Researcher: The target is a host attachment protein from Oxalobacteraceae, possibly a single domain of it: MTTTWIVSADAGRARIFAESDPKQPYIEVEDMVSANARLRDADINTDRIGATAAGQSIHSTGGATPNKQYQPAQTPEQHDAEFFARDICNFLLKAWQEQRFQKLELVAEPKFLGVLRGQLDNQLKPLVDLELNKDYSHCNAHQLREQLQAQKTKF

The starting nanobody is: QVQLVETGGGLVQPGGSLRLSCTASGYPFVLYHMNWVRQAPGKGLEWLSGITGYDGSPYYVDSVKGRFTISRDNAKNTLYLQMNSLQPDDTAVYFCARGPSKGIGSDKIYWGQGTQVTVSS

A model of the two together, with the target as the first chain:
Amino acid sequence: MTTTWIVSADAGRARIFAESDPKQPYIEVEDMVSANARLRDADINTDRIGATAAGQSIHSTGGATPNKQYQPAQTPEQHDAEFFARDICNFLLKAWQEQRFQKLELVAEPKFLGVLRGQLDNQLKPLVDLELNKDYSHCNAHQLREQLQAQKTKF
Amino acid sequence: QVQLVETGGGLVQPGGSLRLSCTASGYPFVLYHMNWVRQAPGKGLEWLSGITGYDGSPYYVDSVKGRFTISRDNAKNTLYLQMNSLQPDDTAVYFCARGPSKGIGSDKIYWGQGTQVTVSS
């Protein structure tokens, strides 16, 4: 019997589900939240009450910086997303080495899907059979199954 | 119902080229990884190449790298294999297949009827 793990994620949250029997509900095996996403949510909520200006959007790496040698490599948000994706992928690699799954489906917010794919260990990449660029990280097991079934049967 | 239909096979001389096509229906093509697999007379299935759905990243077995090019057109639900520098050892029935690149022979695989490629003088 092939156990499939479904990763449902964005840059702030990843929920991982297992399916071994298509007739049974998904089993949630992990729920990961990025610490930096929680800090950003607090900042956003504070700004929503008191500001129409983008003052809080002045980033330490943004346009206020006088450094003309800034390389266009990454923003702080990109670094945070890469660290979170690495944590997810390390978890997946360890679980695969423990033989907990044989197949992967990746479901993620479009930008984060690319980050996940880039961090995935070479041993895991061949296990992916489906990628869906949708942010369903807010969905529980029942909601996710419904969304995925709709996507898999609509063409 | 998943349906895969291969076309483009035929007879070609050594050193020649062929382009295979696979038309897919019955599922959301863009979501799924797709593969080319072949079976030589009296041999088992051999995985050759795969391609991701979302970003179209190709993968190849070492023996065909540089000679074969996999591609897809998601608007036309069509998978392609451009085969160059063909040799008699490439003679086989070629199948397109839906599934992960690893485990093609050990998992549920959807594939078509195949198309014959013969490389002979």

Modeller: All the structures and binding effects we discuss are computed, not measured.

Researcher: Numbering each chain sequentially, binder H33 in CDR1 rests against target V128 and D129 and hydrogen-bonds to both their backbones. What happens to predicted binding with H33R?

Modeller: It falls sharply, and the candidate finds no reliable pose. Arginine is probably too long to reproduce the ring's close fit. The starting design remains our reference, the best so far.

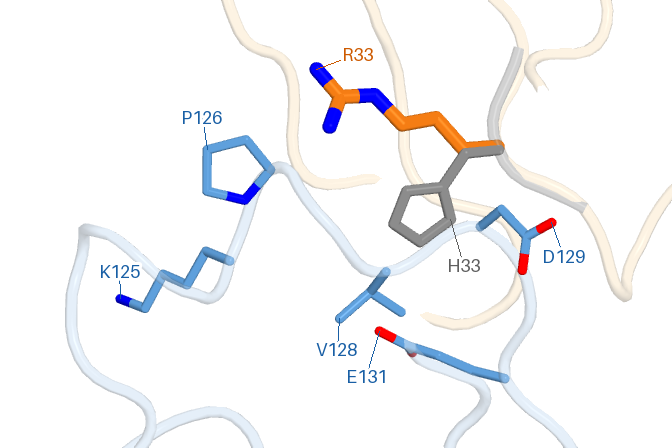
H33R overlaid on the earlier pose, with the old side chain gray, the new one orange, and target K125, P126, V128, D129 and E131 blue. Here and below, any dashes link polar atoms that lie close in one sampled model; some don't hold up in repeat predictions, and the text doesn't count them.

Researcher: Binder Y54 in CDR2 lies against target N133. Judge Y54F: does modelled binding drop?

Modeller: No, it holds about steady, and we keep the reference. F54 still meets N133, though binder L31 loses target L132. The tyrosine hydroxyl seems dispensable here.

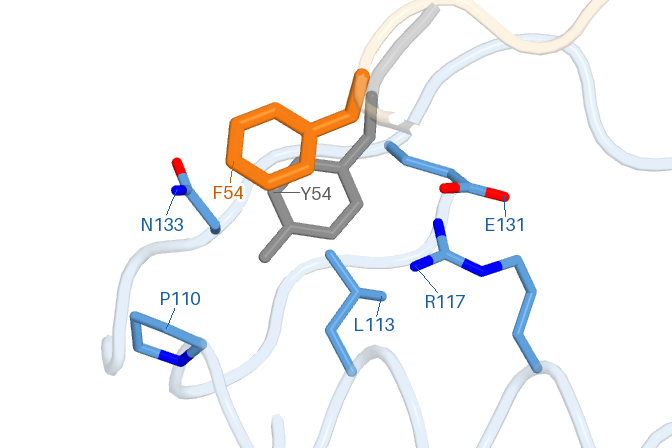
Y54F beside target L113, R117, E131 and N133.

Researcher: Binder D55 in CDR2 forms a salt bridge with target R117, but sits near the like-charged target E131. Does predicted binding survive D55L intact?

Modeller: No, it weakens, and the binder's placement becomes uncertain. Losing the salt bridge likely costs more than is gained by easing the repulsion.

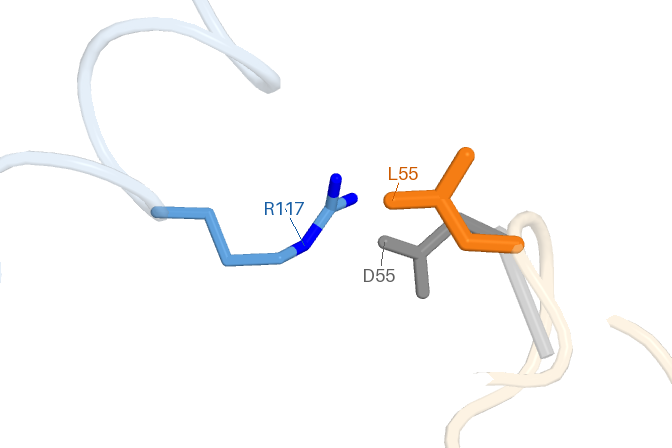
D55L overlaid on the earlier pose, with target R117.

Researcher: Binder K108 in CDR3 has no consistent contact with the target. Suppose we introduce K108D. What happens?

Modeller: Predicted binding increases, and this candidate becomes the reference. D108 only grazes target K103, but replacing a positive charge with a negative one near that lysine plausibly turns repulsion into attraction.

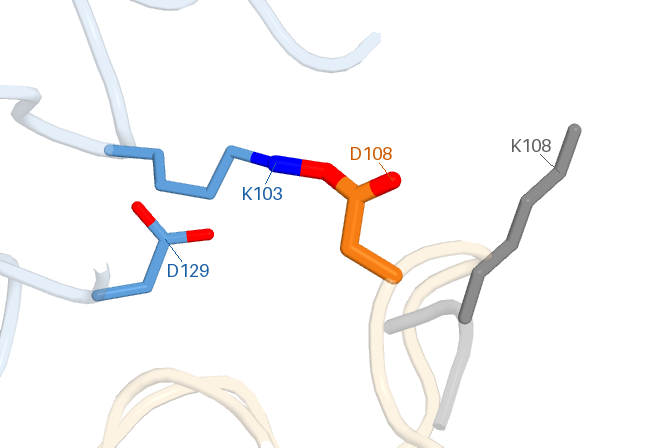
K108D with target K103 and D129.

Researcher: Binder H33 now touches and hydrogen-bonds to target E131 as well. Binder Y54 lies along target E131, L132 and N133, hydrogen-bonding to the last. Judge H33N with Y54Q: does computed binding drop?

Modeller: Yes, steeply, with no dependable pose. Both amides can form hydrogen bonds, but they may lack the packing surface of the rings. Neither edit can be blamed alone.

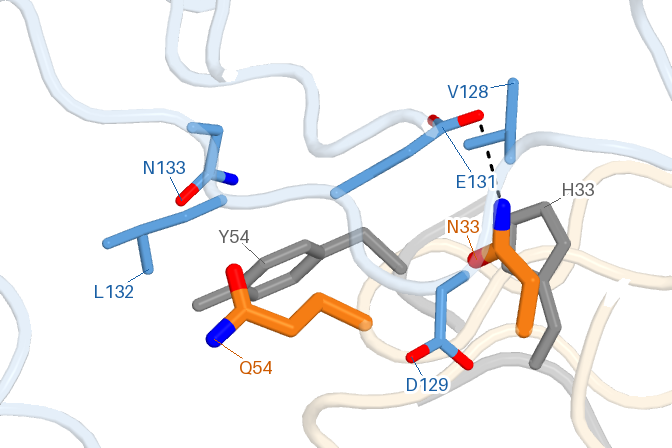
H33N and Y54Q with target V128, D129, E131, L132 and N133.

Researcher: With binder H33 holding target V128, D129 and E131 in this reference, does predicted binding survive H33R intact?

Modeller: No, it weakens. R33 keeps its packing and backbone bond with D129 and reaches the backbone of target K125, but gives up V128 and E131. Binder Y54 also loses target L132. The longer side chain appears to overshoot histidine's partners.

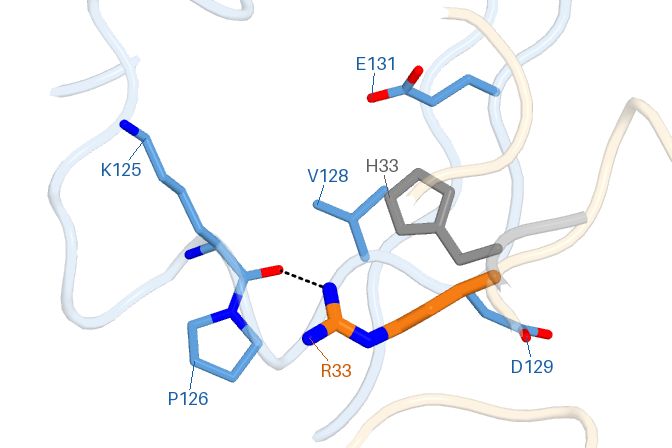
H33R with target K125, V128, D129 and E131.

Researcher: Binder D55 still pairs with target R117, close to target E131. What happens with D55Y?

Modeller: Expected binding decreases greatly, and no convincing pose emerges. Like leucine, tyrosine removes the charge that complements R117, and its bulk may be a further burden.

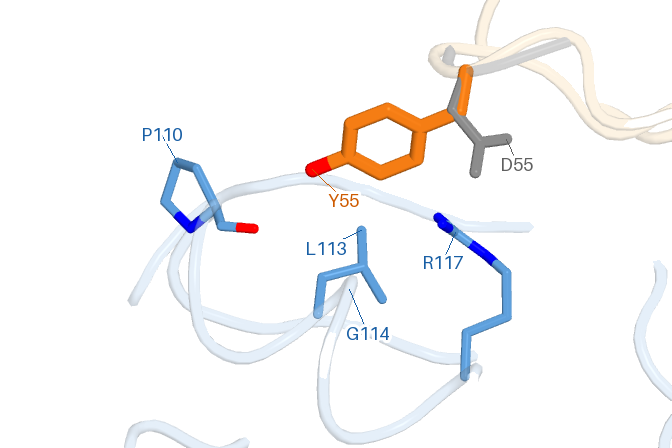
D55Y overlaid on the earlier pose, with target P110, L113, G114 and R117.

Researcher: Binder H33 and Y54 together cover target V128, D129 and E131 through N133. Judge H33K with Y54H: does predicted binding drop?

Modeller: Yes, it drops heavily, leaving the pose unresolved. Lysine might seem suited to the two nearby acids, but charge probably cannot replace histidine's shape and bonding geometry. Y54H may contribute too.

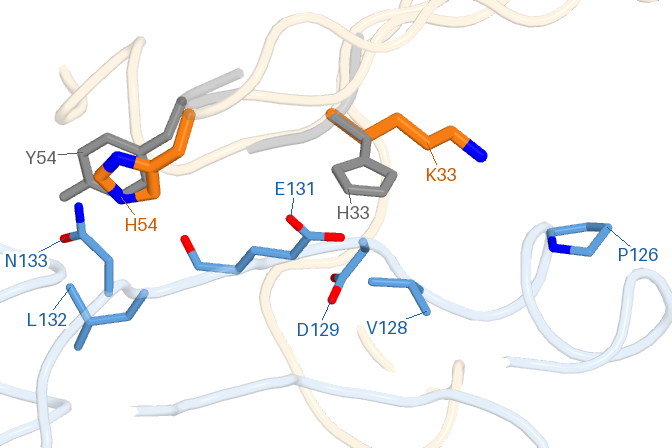
H33K and Y54H overlaid on the earlier pose, with target V128, D129, E131, L132 and N133.

Researcher: Binder G26 in CDR1 just brushes target F155. Does modelled binding survive G26V intact?

Modeller: No, it weakens severely, with no trustworthy placement. So faint a contact doesn't explain that. Glycine may allow a backbone turn that branched valine resists.

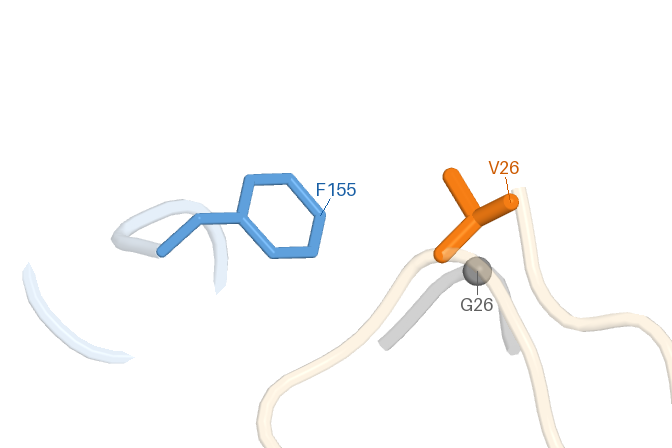
G26V near target F155.

Researcher: In CDR3, binder S101 shares a backbone hydrogen bond with target P126, while binder I104 has no lasting target contact. What happens if we introduce S101P and I104T together?

Modeller: Predicted binding increases, and both edits enter the reference. P101 nestles against P126, T104 meets target L127, and binder Y32 gains target D129. Binder K102 loses its backbone bond to P126 and its contact with L127. Proline may stiffen the loop in a useful shape, but the edits' contributions can't be separated.

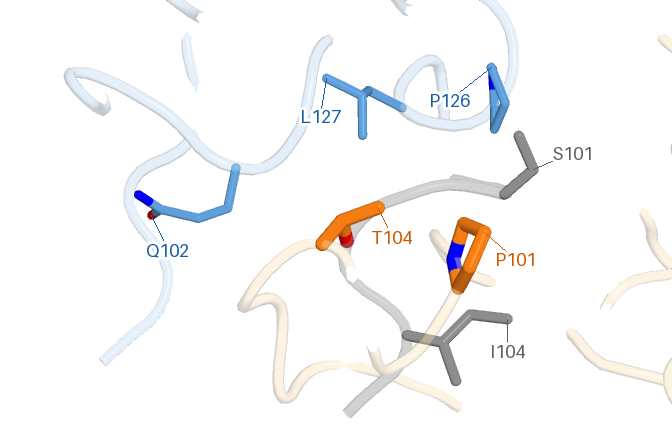
S101P and I104T with target Q102, P126 and L127, the old binder overlaid on the new pose.

Researcher: With CDR3 changed, binder H33 still engages target V128, D129 and E131. Judge H33R here: does computed binding drop?

Modeller: Yes, by a wide margin, and the candidate has no settled pose. The new CDR3 contacts apparently cannot make up for losing histidine.

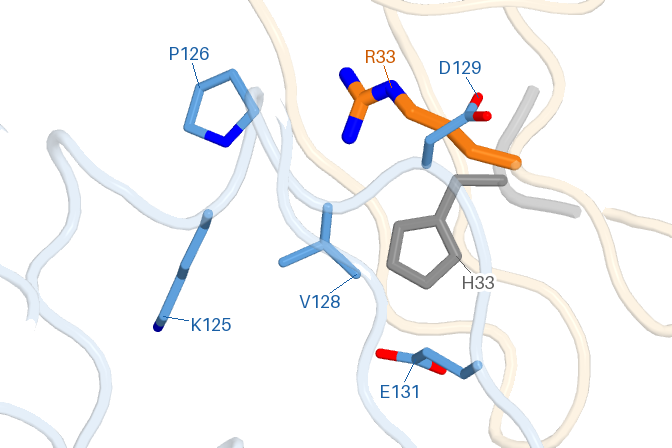
H33R among target K125, P126, V128, D129 and E131.

Researcher: H33A removes the binder ring that lies against those same three target residues, leaving a methyl group. Does predicted binding survive intact?

Modeller: No, it weakens drastically, without a credible pose. Since a small side chain fares badly too, crowding is unlikely to be the whole explanation. Histidine's own packing and hydrogen bonds seem to matter.

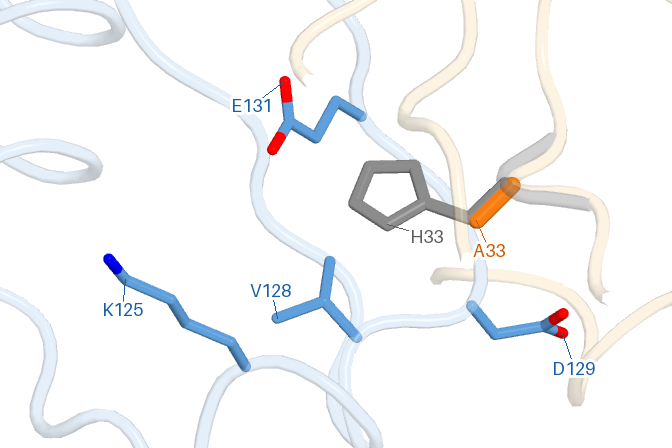
H33A overlaid on the earlier pose, with target K125, V128, D129 and E131.

Researcher: Binder P28 in CDR1 sits against target K152 and F155, and binder G105 in CDR3 skims target T2 and Q102. What happens with P28Y plus G105N?

Modeller: Modelled binding decreases. Y28 keeps F155 but trades K152 for target K154, while N105 only brushes target M1 and T2. Binder L31 picks up K152, but binder D108 loses the salt bridge it now makes with target K103 in the reference. That loss may explain the decline, and either edit could cause it.

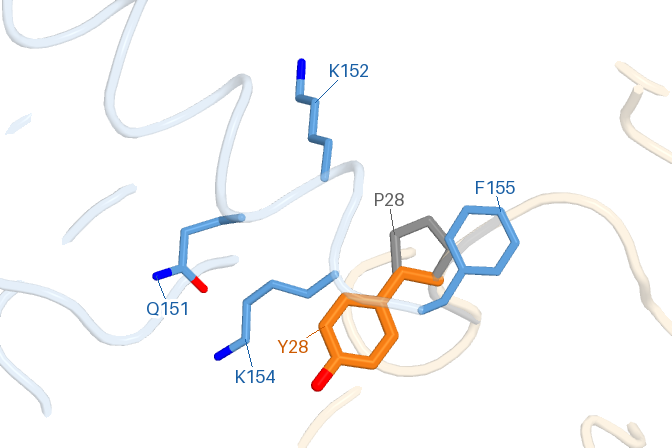
P28Y with target Q151, K152, K154 and F155.

Researcher: Binder Y27 in CDR1 makes only glancing contact with target F155. Judge Y27N: does predicted binding drop?

Modeller: Yes, it plunges, and the binder can't be placed reliably. The direct contact is too slight to account for this. Perhaps the aromatic ring supports the fold of CDR1.

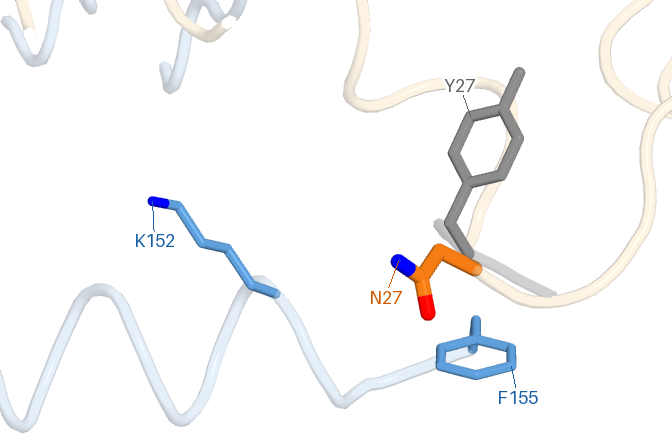
Y27N overlaid on the earlier pose, with target K152 and F155.

Researcher: Binder R98, at the base of CDR3, scarcely reaches target D129. Does computed binding survive R98S intact?

Modeller: No, it weakens greatly, with no clear pose. Again the contacts say little. Arginine might brace the loop or offer a favorable charge near D129, and serine would be a poor substitute in either role.

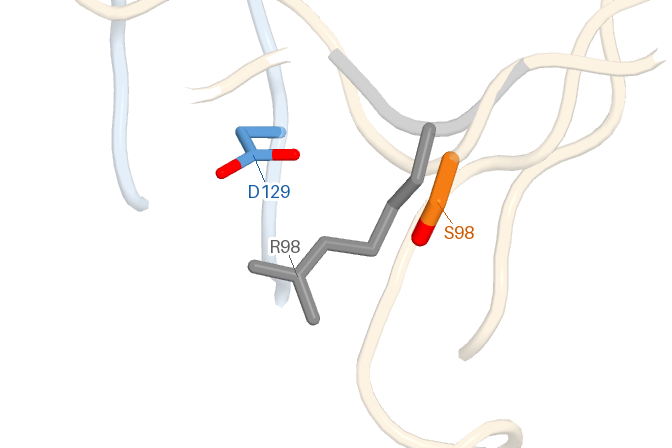
R98S overlaid on the earlier pose, with target D129.

Researcher: Binder T104 leans on target L127. What happens if we introduce T104S?

Modeller: Predicted binding stays roughly put, and the reference keeps threonine. S104 only lightly touches target Q102 and L127, which suggests that packing by threonine's extra methyl group adds little.

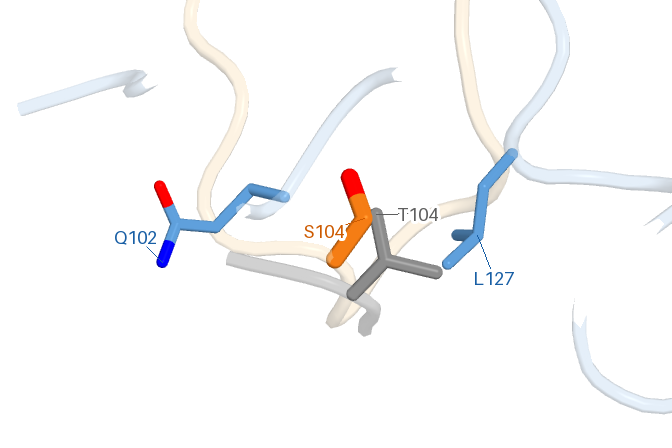
T104S with target Q102 and L127.

Researcher: Binder Y54 currently contacts target E131 and N133. Judge Y54L: does modelled binding drop?

Modeller: No, it climbs, making this candidate the reference. L54 keeps both contacts and adds target L132. Given that phenylalanine is about neutral in the starting design, leucine's branched shape may simply fit this stretch better than a flat ring.

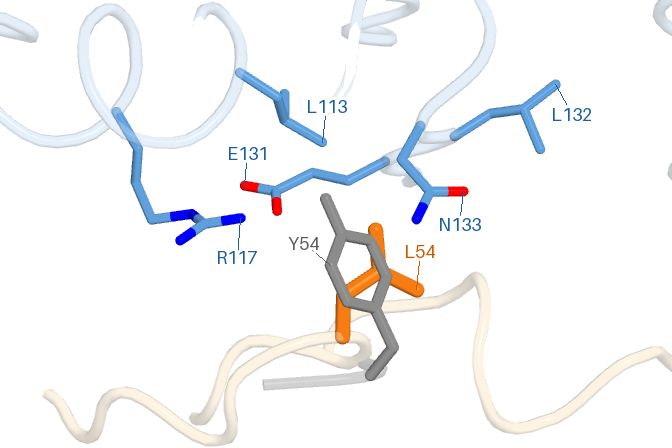
Y54L with target L113, R117, E131, L132 and N133.

Researcher: Alongside L54, binder H33 retains its packing and hydrogen bonds with target V128, D129 and E131. Does predicted binding survive H33R intact?

Modeller: No, it weakens sharply, with no reliable pose, so the reference stands. Arginine loses in every background tried, which points to a local mismatch.

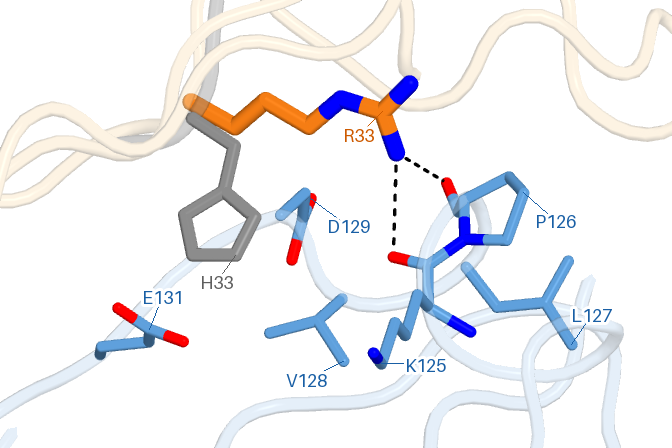
H33R with target K125, P126, L127, V128, D129 and E131.

Researcher: Which design comes out best overall?

Modeller: The one carrying Y54L, S101P, I104T and K108D. It is predicted to bind far better than the start, with moderate confidence in its interface. Its sequence is: QVQLVETGGGLVQPGGSLRLSCTASGYPFVLYHMNWVRQAPGKGLEWLSGITGLDGSPYYVDSVKGRFTISRDNAKNTLYLQMNSLQPDDTAVYFCARGPPKGTGSDDIYWGQGTQVTVSS

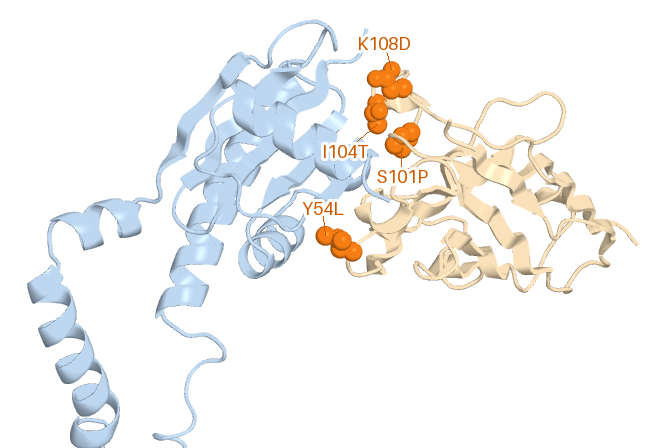
The final complex, with the target pale blue, the binder pale orange, and side chains that differ from the start as orange spheres.

Researcher: What does this target want from a binder?

Modeller: The predictions favor a binder that follows the target from P126 to N133, across a loop and a short strand. At the center, binder L31 and H33 make backbone hydrogen bonds with target E131 and D129 respectively, while binder L31 and Y32 cover target L130. Binder position 33 prefers histidine, whose compact ring both packs and hydrogen-bonds.

On either side, they favor acidic binder residues at 55 and 108, facing target R117 and K103. Leucine is the best tried at binder 54, against target E131 through N133. Binder P101 and T104 are favored as a pair, against target P126 and L127, with serine about as good at 104.

The predictions argue against replacing binder H33, exchanging D55 for a large uncharged residue, or combining P28Y with G105N. They also favor keeping binder G26, Y27 and R98, which hardly touch the target but may hold the binding loops in shape.